# Fitting a minibinder to a methionine sulfoxide reductase

The binder covered a surface made mostly of loops, with a few strand residues among them, on peptide-methionine (R)-S-oxide reductase from jawed vertebrates. Aromatic rings lay there alongside charged side chains and exposed backbone.

Target sequence: MRCSPRGPPFLYTLLSCSVITLFLLSGTCRSKKTWPKTFPEEELRKRLTPMQYHVTQQKGTESAFTGKYVDNKEEGTYHCVVCGAPLFMSEKKFDSGSGWPSFFDLINKDAIAQTDDFSYGMHRVETTCSQCGAHLGHLFDDGPRPTKKRYCINSASLSFQPKNSATEEVEASGAAGQSSTSKNEEL

Starting binder, 68 residues in four helices: ELFFFFLFLNLGPKGYEYYYEYEYYKRRYKSREDREFFRQFERLMRLAQQDPDALEPAIALFNRYRRR

All structures and changes in binding described here came from a computational model, and none was measured. Each round altered the running best, which at first was the starting binder.

## Round 1: D53T

The D53T variant was predicted to underperform the running best in binding the target. Binder D53, in helix 4, had formed a hydrogen bond with the backbone of target T61. With threonine there, the model could not place the binder reliably. A branched, neutral side chain may have been a poor stand-in for the carboxylate.

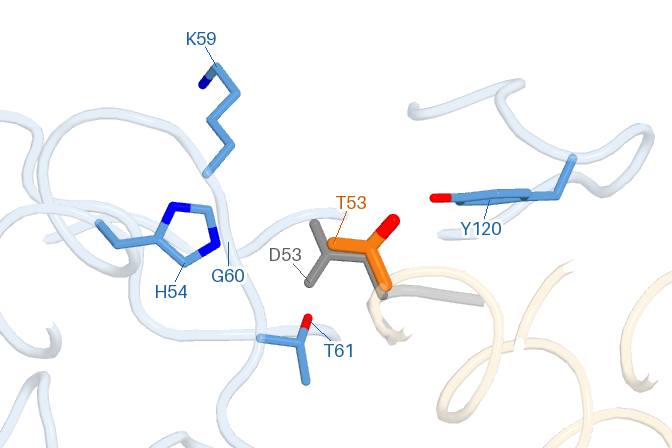
D53T laid onto the earlier pose near target T61 and Y120, with the old side chain gray, the new one orange and target residues blue. The close-ups each come from a single predicted structure, whose polar contacts are dashed; a bond that most other predictions lack is treated as absent in the text.

## Round 2: D53R

Against the target, the D53R variant was expected to perform worse than the running best. Arginine reversed the charge and cannot accept hydrogen bonds as aspartate does. The binding mode again became uncertain, suggesting that the site by target T61 suited a small, acidic acceptor.

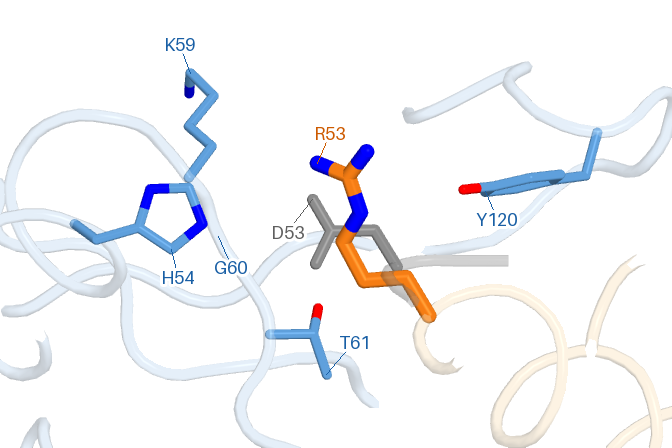
D53R with target K59, T61 and Y120.

## Round 3: R67F

R67F made for a worse predicted binder. Near the end of helix 4, binder R67 had rested against target D142 and hydrogen-bonded to its backbone. Phenylalanine offers neither a charge nor a side-chain donor, and no dependable pose emerged, although that alone did not establish the cause.

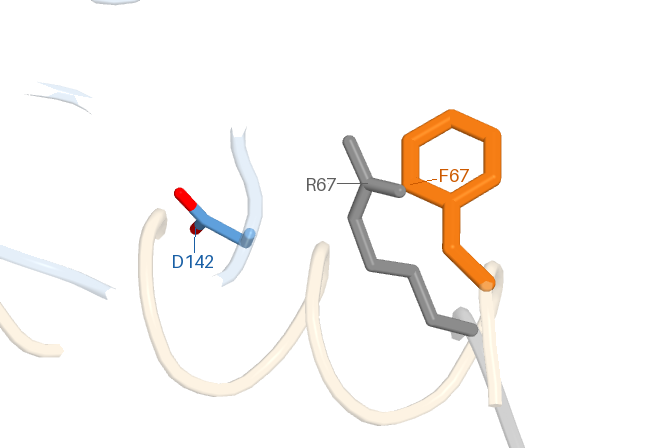
R67F with target D142.

## Round 4: L11R and I59L

With L11R and I59L, modelled binding fell below that of the running best. Binder L11, in helix 1, had only grazed target A64 and F65, while I59, in helix 4, had lain against target W100. The variant's placement was uncertain, and either the new charge or the shifted branch point could have been responsible.

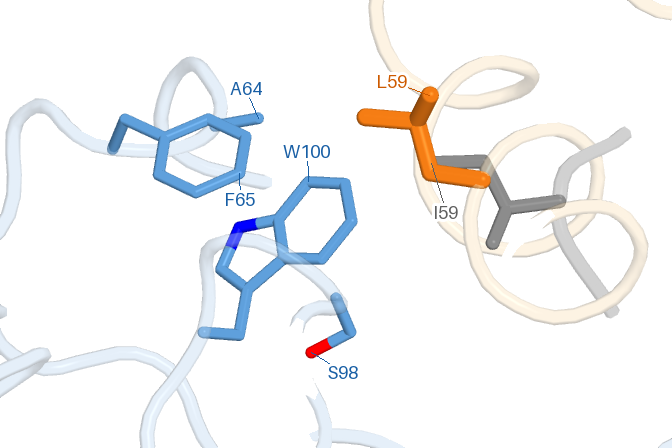
I59L with target F65, S98 and W100.

## Round 5: Y18F and D53P

The variant carrying Y18F and D53P performed worse than the running best in the prediction. Binder Y18, in helix 2, had merely brushed target G97 and S98. Proline at 53 removed the side chain that could bond to target T61, and the model settled on no clear arrangement. This fitted the earlier results at 53, but the lost tyrosine hydroxyl might also have contributed.

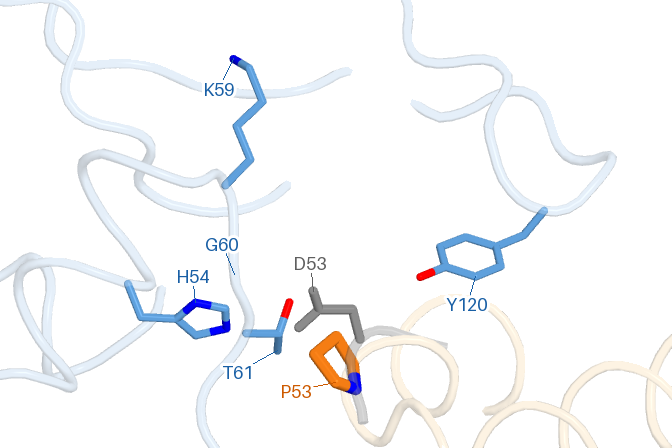
D53P laid onto the earlier pose near target T61 and Y120.

## Round 6: D53H and A60L

Together, D53H and A60L made for a worse binder in the model. Histidine replaced the carboxylate at target T61, and leucine enlarged binder A60, which had sat against target F140. The pose was unresolved. Lost charge and crowding were both plausible causes, and the pair could not distinguish them.

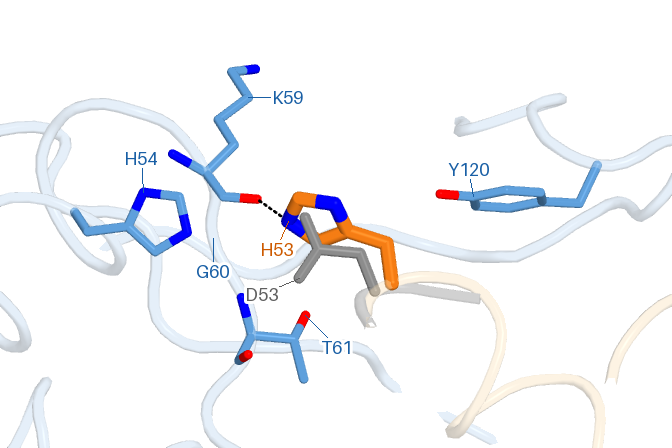
D53H with target H54, T61 and Y120.

## Round 7: L44F

The L44F variant's predicted binding trailed that of the running best. Binder L44, in helix 3, had leaned on the ring of target Y120. Phenylalanine kept the position hydrophobic but yielded no trustworthy complex, perhaps because a rigid ring fitted the space less well than leucine.

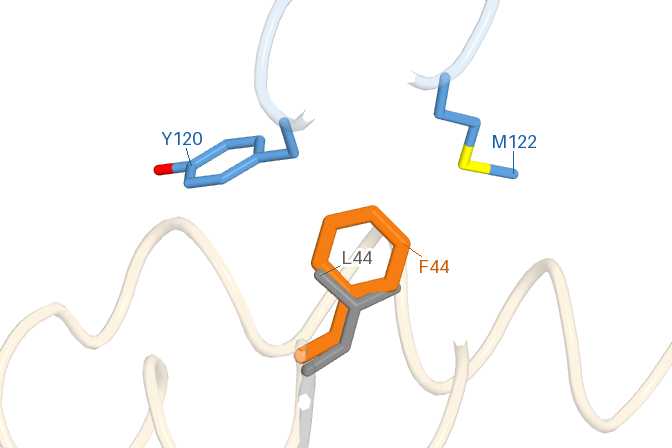
L44F with target Y120 and M122.

## Round 8: R67Y

Against the target, the R67Y variant was computed to perform on par with the running best, and R67 was retained. Tyrosine gave up the contacts with target D142 and made no lasting replacements. Those contacts therefore seemed dispensable, so their loss was unlikely to explain round 3. The contacts did not reveal why the two aromatic residues differed.

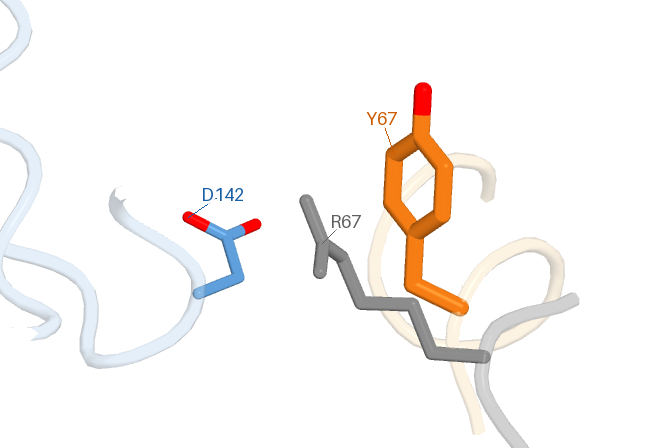
R67Y with target D142.

## Round 9: L47R and P57A

L47R and P57A made for a far better predicted binder, which became the running best. In helix 3, binder R47 lay against target Y120 as leucine had. In helix 4, binder A57 kept proline's contacts with target Y120 and R124 but lost the one with M122.

The interface also shifted elsewhere. Binder P52 settled against target T61, E62 and S63. Binder K14 left target F65, binder D51 stopped nestling against target Y120, and binder D53 lost its bond to the target T61 backbone.

Alanine restores the backbone NH that proline lacks and may have let helix 4 seat more comfortably, while arginine can lie along an aromatic ring. Neither substitution was tested alone, so the gain belonged to the pair.

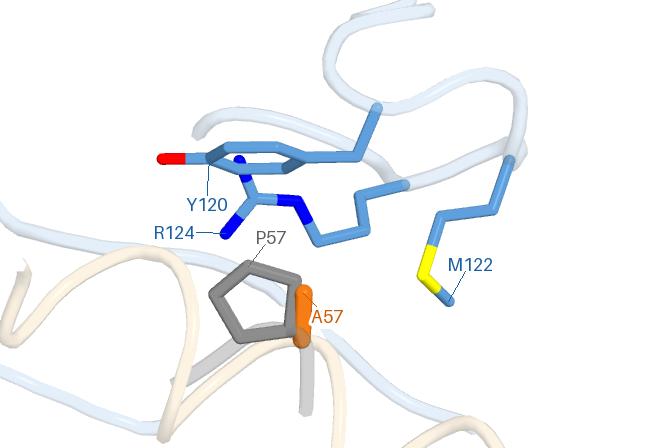
P57A with target Y120, M122 and R124.

## Round 10: N10Q

The N10Q variant was predicted to outperform the running best and took its place. Binder N10, in helix 1, had made glancing contact with target F65, and the longer glutamine skimmed both A64 and F65. Such faint contacts did not explain the improvement.

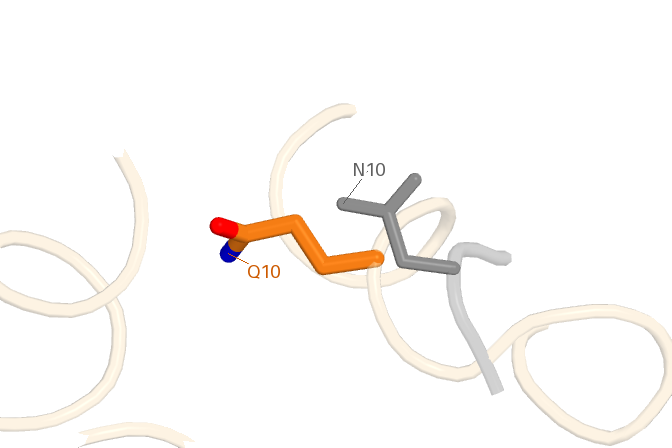
N10Q, with no target residue close enough to be drawn.

## Round 11: Q40E

Against the target, the Q40E variant was expected to perform worse than the running best. Binder Q40, in helix 3, had hydrogen-bonded to the backbone of target Y120, whereas glutamate hardly reached that residue. The two side chains are nearly the same shape, but only the amide can donate to a backbone carbonyl, which probably explained the loss.

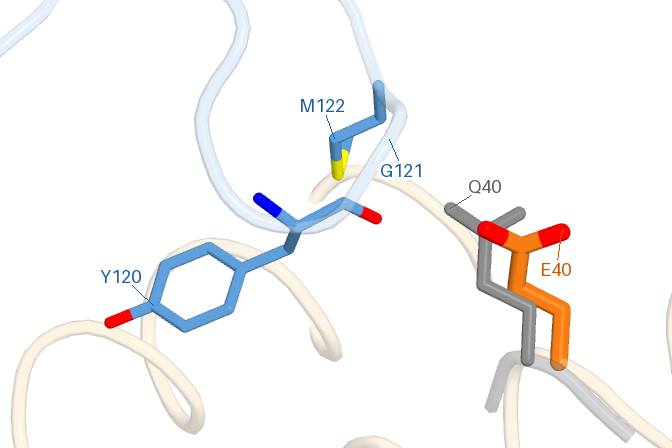
Q40E with target Y120, G121 and M122.

## Round 12: A54L and A60L

A54L with A60L made for a far worse binder in the prediction. Binder A54, in helix 4, had fitted against target Y120 and bonded to it through its own backbone, while A60 met target F140. With both enlarged, the binder could not be placed with confidence. One or both leucines may have held the helix away from these rings.

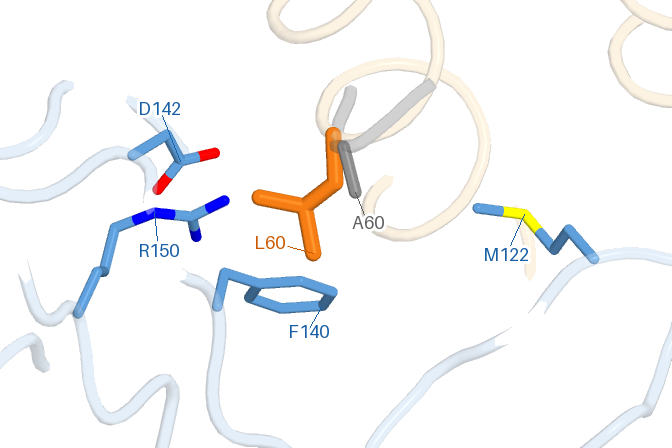
A60L laid onto the earlier pose near target M122, F140, D142 and R150.

## Round 13: R47F and E56Q

Modelled binding of the variant with R47F and E56Q fell short of the running best. Binder E56, in helix 4, had contacted target W100, H138, F140 and C152, with a hydrogen bond to H138 and a salt bridge to R124. Glutamine kept that hydrogen bond and stayed against W100 and C152, but lost the salt bridge and the close fit with H138 and F140.

Binder F47 had only marginal contact with target Y120, and binder D53 no longer rested on that ring. The missing charge pair was a likely cost, although either substitution could have contributed.

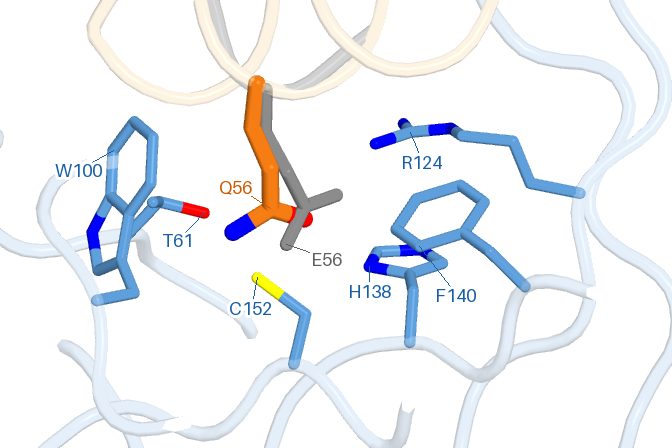
E56Q with target W100, R124, H138, F140 and C152.

## Round 14: L44W and E56L

The variant with L44W and E56L was computed to perform far worse than the running best, and its pose was unreliable. Tryptophan put a larger ring where binder L44 had met target Y120, echoing round 7. Leucine at 56 could bond with neither target R124 nor H138. Crowding, lost polar partners or both may have been at work.

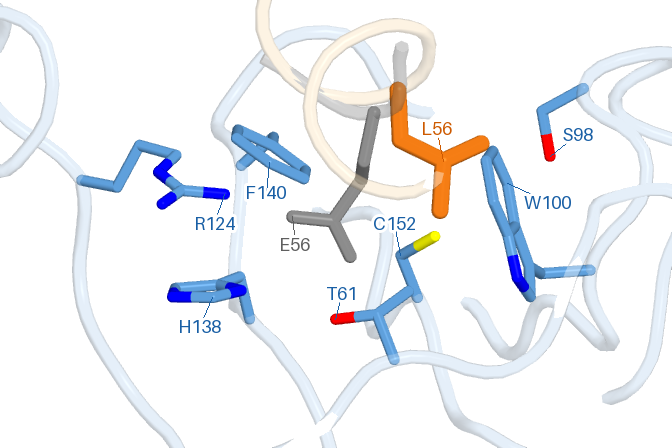
E56L laid onto the earlier pose near target W100, R124, H138 and F140.

## Round 15: L11Q and K14T

L11Q and K14T made for a worse predicted binder. Binder L11 had lightly touched target F65 and G97, and binder K14, in helix 2, had lain against G97. Neither replacement held a consistent contact, and binder P13 also parted from target F65. This edge of the interface apparently loosened, though the effect could not be assigned to one substitution.

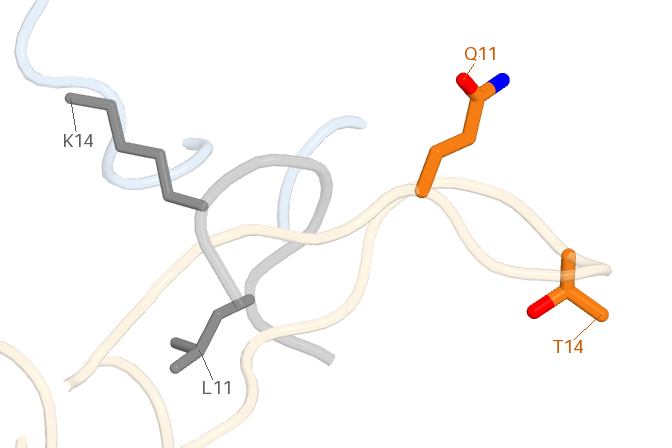
L11Q and K14T, with the old binder laid onto the new pose and no target residue close enough to be drawn.

## Round 16: K14R

The K14R variant's predicted binding paralleled that of the running best, so K14 stayed. Arginine traded lysine's close contact with target G97 for lighter ones with S96 and G97. The position seemed to tolerate either long, basic side chain.

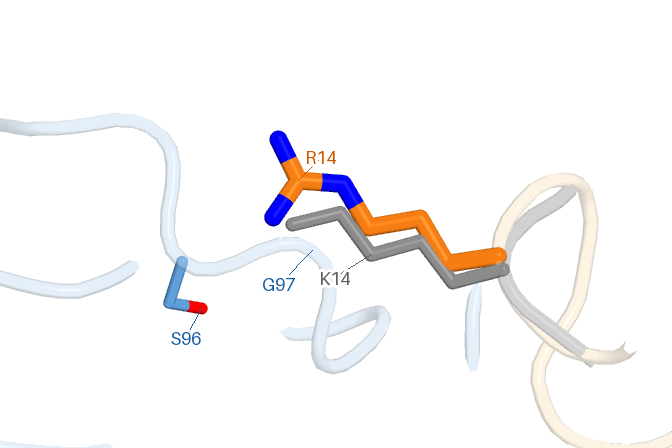
K14R with target S96 and G97.

## Round 17: A54L and E56I

Against the target, the variant with A54L and E56I performed far worse than the running best in the model. Leucine added bulk where binder A54 had met target Y120, and isoleucine removed the carboxylate that paired with target R124 and H138. No credible pose remained. The result agreed with rounds 12 and 14 without isolating either position.

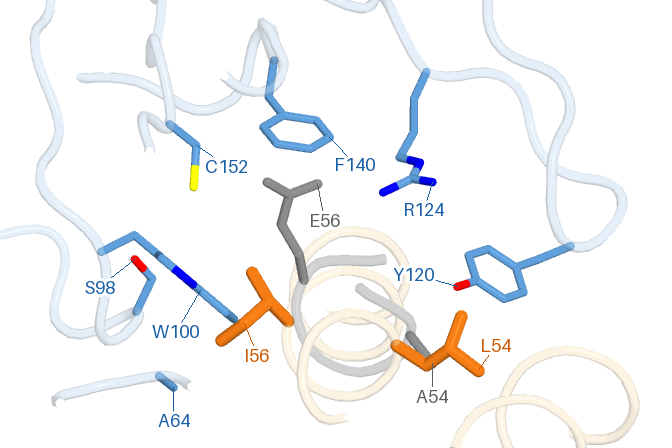
E56I and A54L laid onto the earlier pose near target W100, Y120, R124 and F140.

## What the target wants from a binder

The best design carried L47R and P57A from round 9 and N10Q from round 10. It had a confidently modelled interface and was predicted to bind far better than the starting binder.

Final sequence: ELFFFFLFLQLGPKGYEYYYEYEYYKRRYKSREDREFFRQFERLMRRAQQDPDALEAAIALFNRYRRR

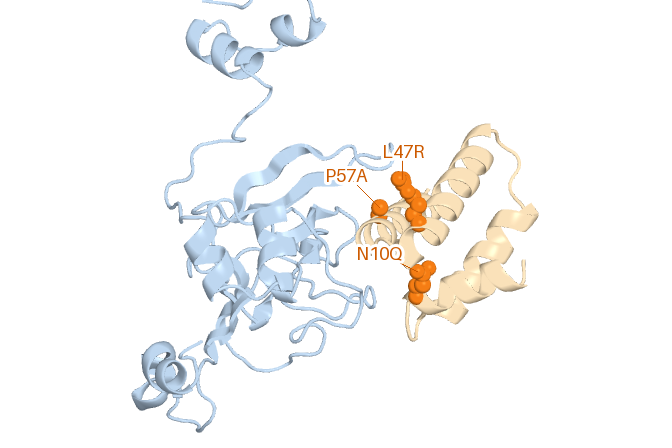
The final complex, with the target pale blue, the binder pale orange and the side chains that differ from the start shown as orange spheres.

The predictions favored a binder that surrounded target Y120, with an amide at position 40 for its backbone and leucine at 44 against its ring. They also favored arginine at 47 paired with alanine at 57, and glutamine at 10 for reasons the contacts left unclear.

Helix 4 carried most of the interface. In the final model, binder D53 and E56 both formed salt bridges with target R124. D53 also hydrogen-bonded to target T61 and Y120, and E56 to target H138. The predictions favored keeping both acids and the small alanines at 54 and 60, although 54, 56 and 60 were only ever changed in pairs of substitutions.

The periphery allowed some freedom, with lysine or arginine at 14 and arginine or tyrosine at 67. The predictions argued against an acid at 40, aromatic rings at 44, phenylalanine at 67, and trading the acids or small residues of helix 4 for hydrophobic bulk.